A glutamate on the side of a helix marked the centre of this site, with leucines next to it and further acidic side chains a turn away in either direction. It belonged to the target, a bacterial four helix bundle protein, and the binder set against it was a nanobody. All structures and binding outcomes described here were computed, and none was measured.

The target sequence was: MVKDFDELEVYKMAGELTRLVYSLTEEFPEKEKFNIVSQLRRAVASIGANIAEGYGRFHYKENVQFCRQARGSLAEVKHFLILSKELKYVPESKYLDFLEKYENLKIRLNNYIKSIGKRNI

The starting nanobody was: QVQLQESGGGLVQAGGSLRLSCAASGSDVSTSRNGWYRQAPGKEREFVAAILSSGSIHYADSVKGRFTISRDNAKNTVYLQMNSLKPEDTAVYYCAVKDLRGREKVYWGQGTQVTVSS

Structure prediction before any mutation:
């Protein structure tokens, strides 16, 4: 039995992606500090935050809505990583590292959302 | 201990085809990232193609439409079908596996030479 949100696999995976994005953006140009870096770090950190907030809600429909917000933030992270690759801030090998974690988190988050609905039928 | 064995390289005329194979042991190709990279003399190793653990497939722009990566989970083997080969495809081709269950370590094969004559 999961005791709290920080034992959820989907939450741990969001944390892994967050740490990767913070590491990648450390090497971005200074001119992007309050631009791409700021937006990207906010979006990726919001994934775990929304999972945690949803877990703390009494009603499963609220939990699902927060998880859908997390899914939206995940898409936003990919947008900025595509842009960052196009701008040559992220080499191909690092972009593949990102895609791996992104795709696996997307799958896990979708499954987590489904599991919330099943428990409340 | 992951071990990778490439095969299928050789000499081919421009416009020809080759199929590279990468037999893996010590890892499960169905749950790992499997990729092909190449290195021409005097150049850095460059990305060619990968199947991510999700199953999604990605190619370098220079090979899109000509190369196809695939895997056979029953044989624990990854393939690279190379069609419409050009002299600039000449390189040593390496398969690589990244195991995502533990440390993010990349394992490399010994490489197989592909030479495309004009």
């Amino acid at each position: 039995m999961v005791k709290d949100f920080d034992e959820l696999e989907v939450y741990k995976m969001a944390g892994e992606l967050t740490r990767l994005v913070y590491s990648l953006t450390e090497e971005f140009p200074e001119k992007e500090k309050f631009n791409i870096v700021s937006q990207l770090r906010r979006a990726v950190a919001s994934i775990g935050a929304n999972i945690a907030e949803g877990y703390g809600r009494f009603h499963y429909k609220e939990n699902v809505q927060f998880c859908r917000q997390a899914r939206g933030s995940l898409a936003e992270v990919k947008h900025f990583l595509i842009l960052s690759k196009e701008l040559k801030y992220v080499p191909e090998s690092k972009y593949l590292d990102f895609l791996e974690k992104y795709e696996n988190l997307k799958i896990r988050l979708n499954n987590y959302i489904k599991s919330i609905g099943k428990r409340n039928i | 201990q992951v071990q990778l064995q490439e095969s299928g390289g050789g000499l081919v005329q421009a416009g020809g085809s080759l199929r590279l194979s990468c037999a893996a042991s010590g890892s499960d190709v169905s749950t790992s990232r499997n990729g092909w990279y190449r290195q021409a003399p005097g150049k850095e190793r460059e990305f060619v193609a990968a199947i991510l653990s999700s199953g999604s497939i990605h190619y370098a722009d220079s090979v899109k439409g000509r190369f196809t990566i695939s895997r056979d989970n029953a044989k624990n083997t990854v393939y690279l079908q190379m069609n419409s080969l050009k002299p600039e495809d000449t390189a040593v081709y390496y398969c690589a596996v990244k195991d995502l269950r533990g440390r993010e370590k990349v394992y490399w094969g010994q490489g197989t030479q592909v030479t495309v004559s004009s």

Residues were numbered sequentially along each chain, without an antibody numbering scheme, which made the central glutamate the target's Glu100. In the starting model it met the binder's Arg33 from CDR1, Leu52 and Ser53 from CDR2, and Leu100 from CDR3. Each variant was made from the best design so far, called the parent.

The change E104G, in CDR3, left predicted affinity about the same. Glycine gave up a salt bridge to target Lys101 and found no lasting contact of its own, which suggested that this ion pair contributed little.

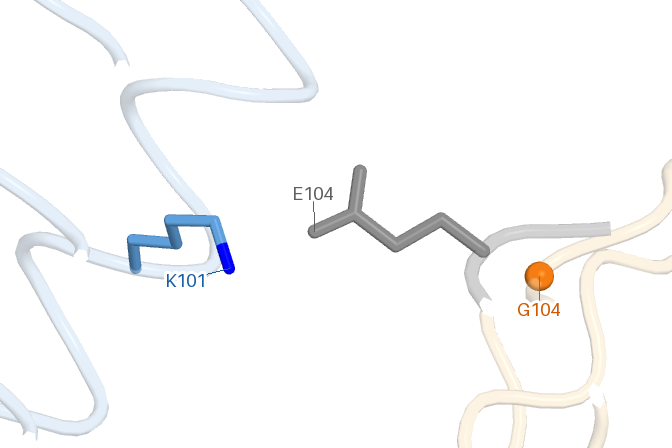
E104G is shown near target Lys101, with the old side chain in gray, the new residue in orange and the target residue in blue. Throughout, dashed lines are the polar contacts of just the one model drawn; the discussion ignores those that don't recur across predictions.

With R33N, in CDR1, predicted affinity fell sharply. Arg33 had formed salt bridges with target Asp97 and Glu100, lain against Leu96 and hydrogen-bonded to that leucine's backbone. The variant could not be placed reliably on the target, perhaps because asparagine was too short to span these residues.

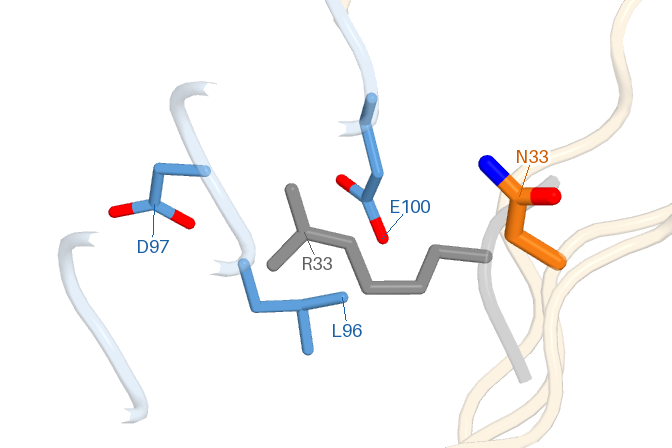
R33N is shown with target Leu96, Asp97 and Glu100.

A variant combining S54H in CDR2 with L100R in CDR3 underperformed the parent in silico. His54 kept the serine's hydrogen bond to target Glu103 and also reached Asn104 and Ile107. Arg100, however, lost the leucine's packing against target Glu100, and the binder's Arg33 stopped packing there too. Losses at the centre may have outweighed gains at the edge, although the changes were not tested separately.

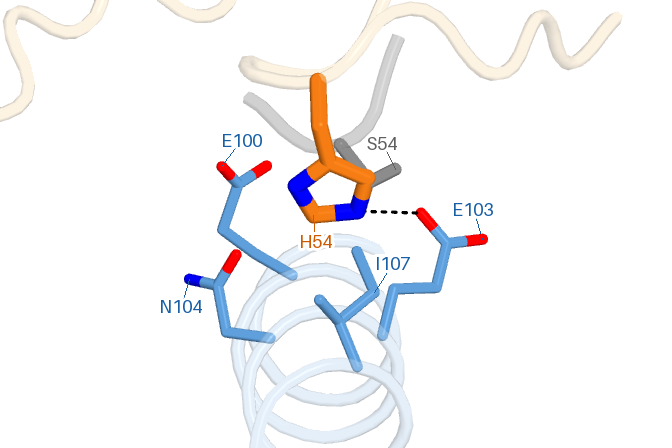
S54H is shown among target Glu100, Glu103, Asn104 and Ile107.

L52I, in CDR2, gave a poorer predicted binder. Isoleucine rested on target Leu99 and Glu100 as leucine had, but the neighbouring binder residue, Ser53, lost its hydrogen bond to target Asn104. Branching closer to the backbone may have nudged the loop out of position.

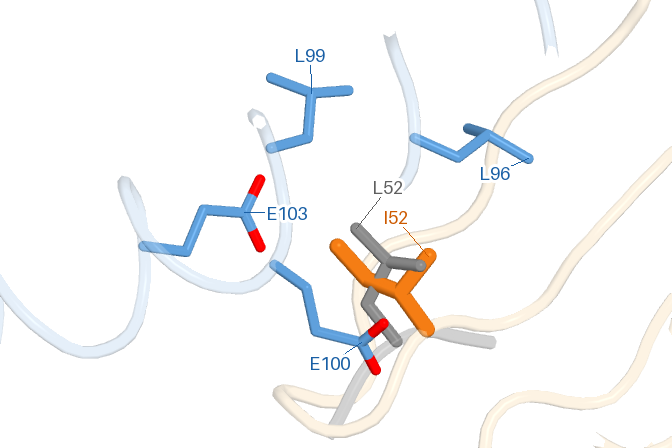
L52I is shown with target Leu96, Leu99, Glu100 and Glu103.

The variant carrying S53R and L100I was predicted to bind more weakly. Arg53 kept a backbone hydrogen bond to target Glu100, but traded the serine's side-chain bonds to Glu100 and Asn104 for a salt bridge with Glu100. In CDR3, Ile100 failed to hold the contact that leucine had made. An added ion pair apparently could not repay the lost hydrogen bonds and packing.

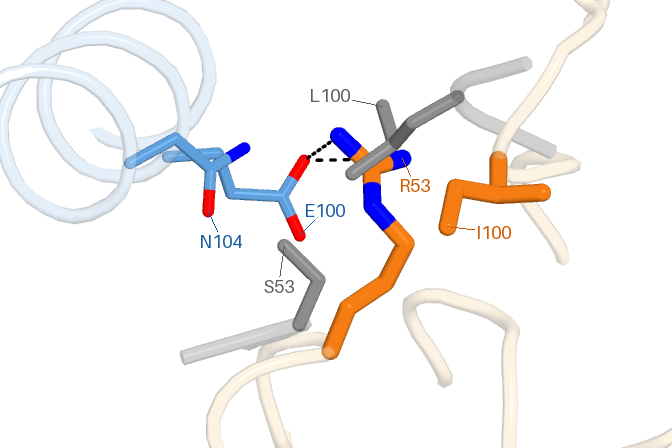
S53R and L100I are shown with target Glu100 and Asn104.

S53K and H58N, both in CDR2, together ranked far below the parent. They removed the hydroxyl that had bonded to target Glu100 and Asn104 and the ring that had leaned on Leu99. No dependable binding mode emerged, so the share of each change remained unclear.

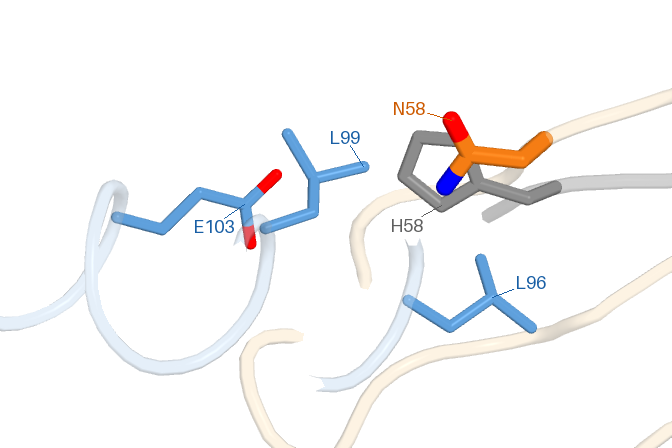
H58N is shown near target Leu96, Leu99 and Glu103.

When R33N was paired with L100Y, the variant underperformed by a wide margin in silico. Both original side chains had lain against target Glu100, and the new complex was too uncertain to interpret. Since R33N alone had caused a large fall, the result showed only that tyrosine in CDR3 did not rescue it.

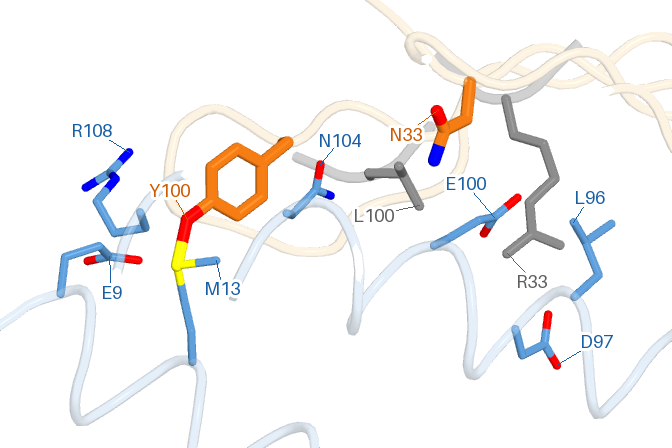
R33N and L100Y are shown with target residues including Leu96, Asp97, Glu100 and Asn104.

With R33Y, in CDR1, predicted affinity rose sharply, and this variant became the parent. Tyrosine surrendered the arginine's salt bridges, but laid its ring across target Leu96, Asp97 and Glu100 and hydrogen-bonded to Asp97. The binder's Leu100 also gained packing against Asp97 and a backbone hydrogen bond to target Lys101. Acidic as it was, this surface seemed to suit a broad, rigid side chain with a polar tip better than a flexible cation.

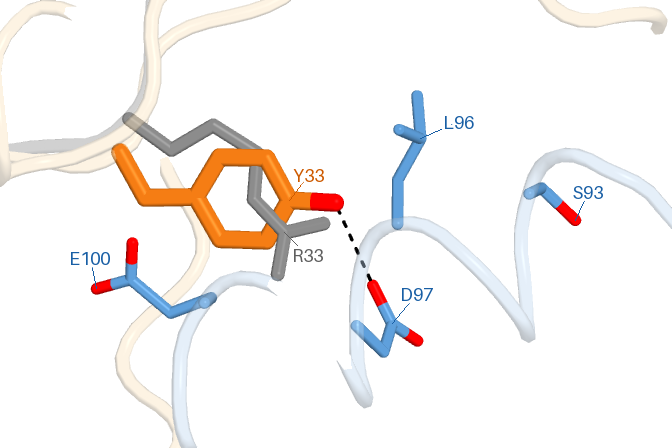
R33Y is shown with target Ser93, Leu96, Asp97 and Glu100.

Y33E together with L100M produced a much poorer predicted binder. Glu33 replaced the ring's packing and hydrogen bond with a negative charge close to target Asp97 and Glu100. Met100 preserved the leucine's contacts, so charge repulsion and the missing ring at position 33 were the likelier causes.

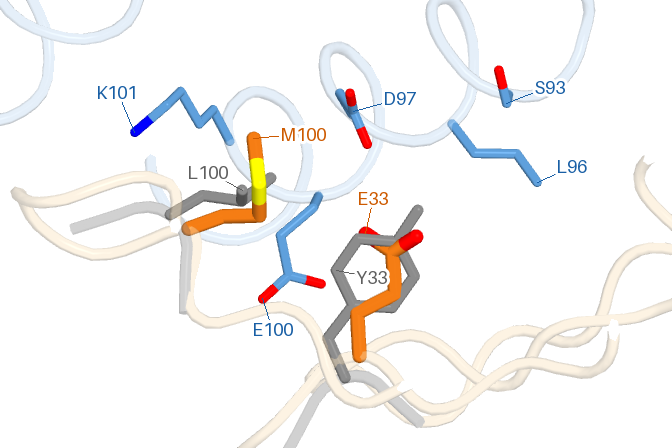
Y33E and L100M are shown with target Ser93, Leu96, Asp97, Glu100 and Lys101.

H58G together with L100M outperformed the parent in silico, and both changes were carried forward. Gly58 only grazed target Leu96, where the histidine had rested, but the binder's Leu52 now reached that leucine and its framework Phe47 reached target Ser93. Met100 retained the earlier contacts and added packing against target Lys101. The gain may have come from extra room in CDR2, the longer reach of methionine, or both.

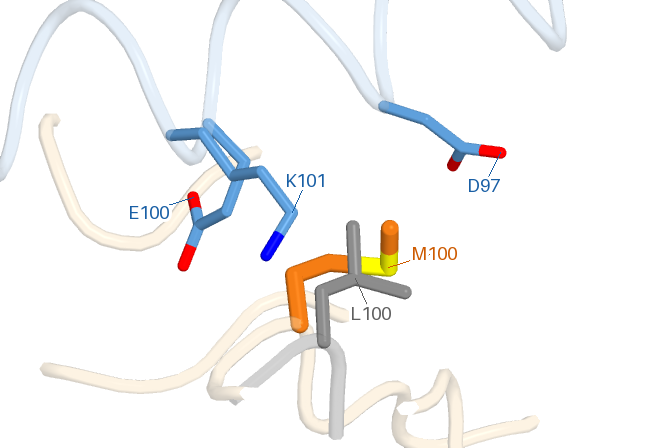
L100M is shown with target Asp97, Glu100 and Lys101.

A variant with Y59H in CDR2 and R101K in CDR3 ranked about level with the parent and was not kept. Before and after, position 59 merely brushed target Glu92, and position 101 did the same to Glu16. In this model there seemed little at either place to gain or lose.

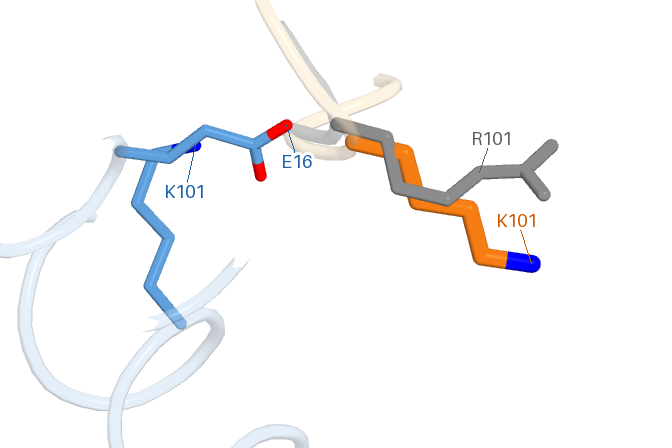
The binder's R101K is shown near target Glu16 and Lys101.

S56R, in CDR2, made no appreciable difference to predicted affinity, and the parent stood. The serine's hydrogen bond to target Glu103 gave way to packing between arginine and target Leu99, apparently an even exchange. The new charge formed no salt bridge.

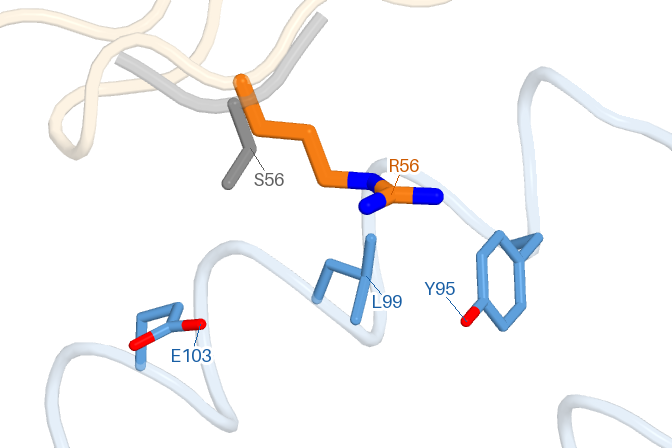
S56R is shown with target Tyr95, Leu99 and Glu103.

Combining Y59H with G102R, in CDR3, gave a variant predicted to bind about as tightly as the parent, which was retained. His59 stayed at the fringe of the interface. Arg102 formed a salt bridge with target Glu9 that glycine could not make, but it also approached target Lys12, so attraction and repulsion may have cancelled.

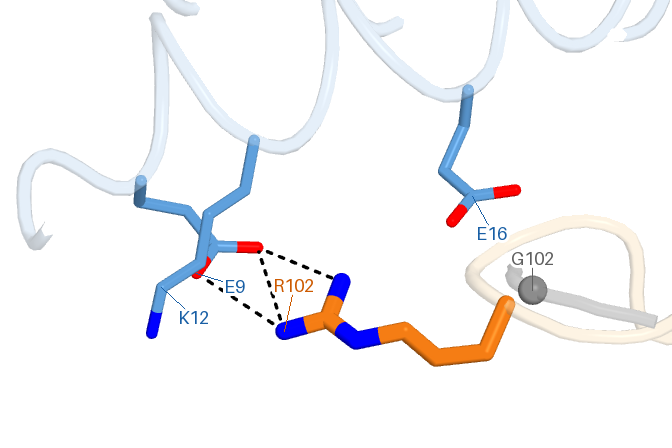
G102R is shown with target Glu9, Lys12 and Glu16.

The pair S54T in CDR2 and R103T in CDR3 ranked higher, giving a new parent. Thr54 kept the hydrogen bond to target Glu103 and, with its extra methyl group, also packed against that residue. Binder position 103 had no persistent contact before or after. Elsewhere, the binder's Ser53 gained a hydrogen bond to target Asn104, and its Arg101 gained a salt bridge to Glu9 and packing against Glu16. An indirect effect of R103T on CDR3 was therefore plausible, and neither change could take sole credit.

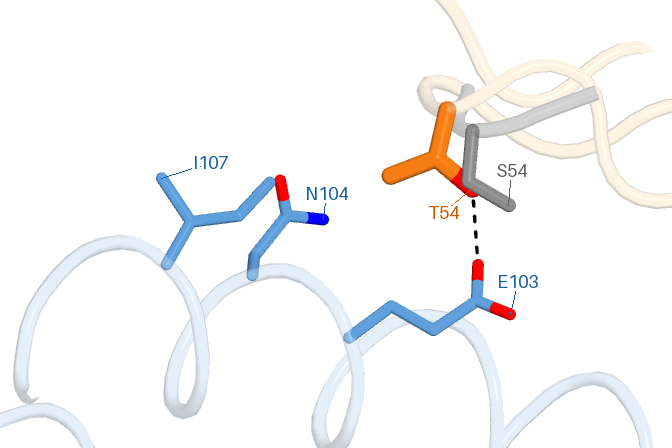
S54T is shown with target Glu103, Asn104 and Ile107.

After the CDR2 changes L52R and T54Y, predicted affinity fell steeply. Leu52 had covered target Leu96, Leu99 and Glu100, while Thr54 had bonded to Glu103. The variant had no trustworthy position on the target, but a charge over the leucine patch and a bulky ring in place of threonine could each have spoiled the fit.

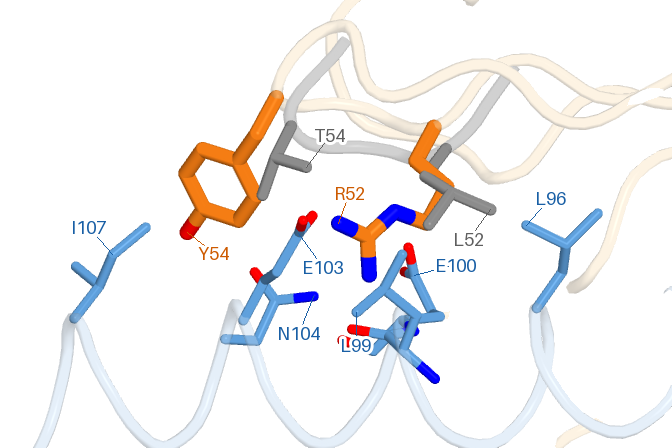
L52R and T54Y are laid onto the parent's pose, with target residues including Leu96, Leu99, Glu100 and Glu103.

The variant bearing Y33F and, in CDR3, K98Y was predicted to bind far more weakly. These changes removed both the hydroxyl that had hydrogen-bonded to target Asp97 and the lysine that had paired with its charge. Leaving that aspartate without polar partners was a plausible cause, though the complex was not reliably modelled and the hydroxyl's own contribution was not isolated.

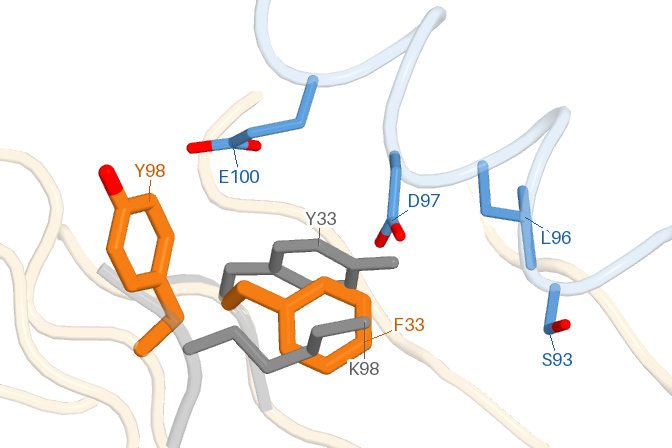
Y33F and K98Y are laid onto the parent's pose beside target Ser93, Leu96, Asp97 and Glu100.

L52Y on its own ranked far lower than the parent. The prediction settled on no convincing complex, and the ring was probably too large for the space that leucine had filled against target Leu96, Leu99 and Glu100. Taken with the isoleucine and arginine variants, this suggested a position sensitive to side-chain shape.

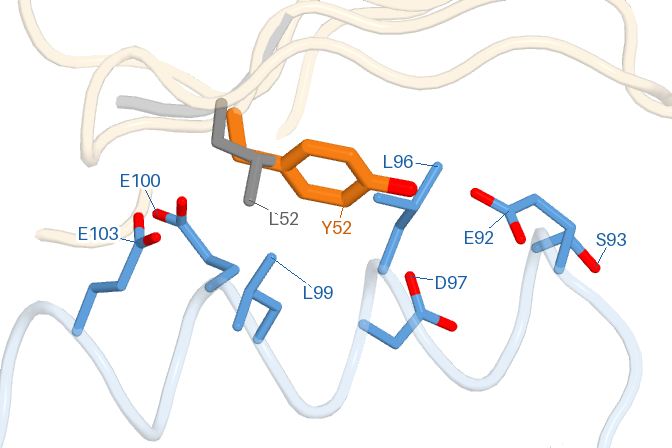
L52Y is laid onto the parent's pose, with target residues including Leu96, Leu99 and Glu100.

A50M in CDR2 with R101N in CDR3 greatly underperformed in silico. Ala50 had sat just within reach of target Leu96, where methionine may have crowded the interface. Arg101 had by now formed salt bridges with target Glu9 and Glu16 and lay against Met13, contacts that a short, neutral asparagine was unlikely to keep. Without a reliable model of the variant, either explanation remained possible.

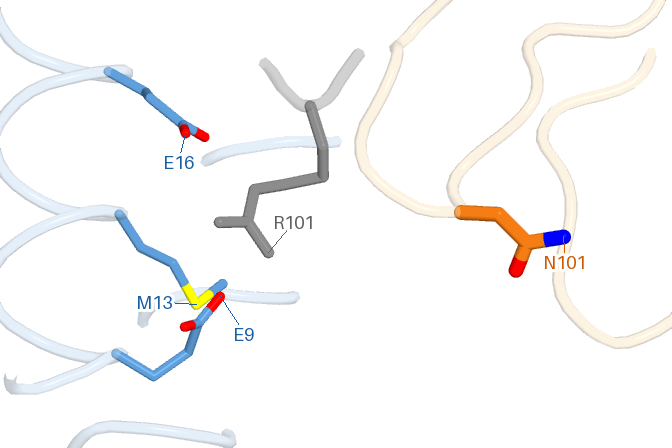
R101N is laid onto the parent's pose near target Glu9, Met13 and Glu16.

The best design overall carried R33Y, S54T, H58G, L100M and R103T. It was predicted to bind far more tightly than the starting nanobody, through an interface modelled with confidence.

Its sequence was: QVQLQESGGGLVQAGGSLRLSCAASGSDVSTSYNGWYRQAPGKEREFVAAILSTGSIGYADSVKGRFTISRDNAKNTVYLQMNSLKPEDTAVYYCAVKDMRGTEKVYWGQGTQVTVSS

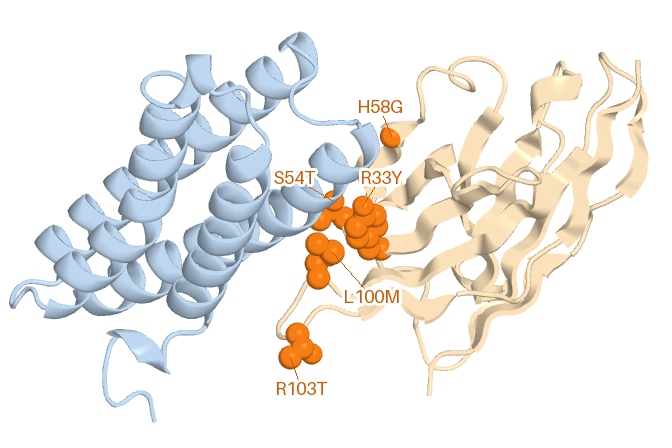
The whole final complex is shown with the target in pale blue, the binder in pale orange and the side chains that differ from the start as orange spheres.

For this target, the predictions favored close packing and well-placed hydrogen bonds along the helix from Glu92 to Asn104. At the centre they favored tyrosine at binder position 33, lying over target Leu96, Asp97 and Glu100, and leucine at position 52 on the Leu96 and Leu99 patch, with the binder's Phe47 alongside and its Lys98 paired with Asp97. Small hydroxyl side chains at positions 53, 54 and 56 suited target Glu100, Glu103 and Asn104, although position 56 also tolerated arginine. In CDR3, the favored design set methionine at position 100 against target Asp97, Glu100 and Lys101, a change that arrived together with glycine at 58, and extended arginine at 101 toward target Glu9 and Glu16.

The predictions disfavored a short or acidic residue at position 33, every replacement tried for Leu52, and the joint removal of the binder's polar partners for Asp97. They also gave no reward for simply matching an acidic surface with positive charge, since no variant that introduced an arginine or lysine ranked above its parent.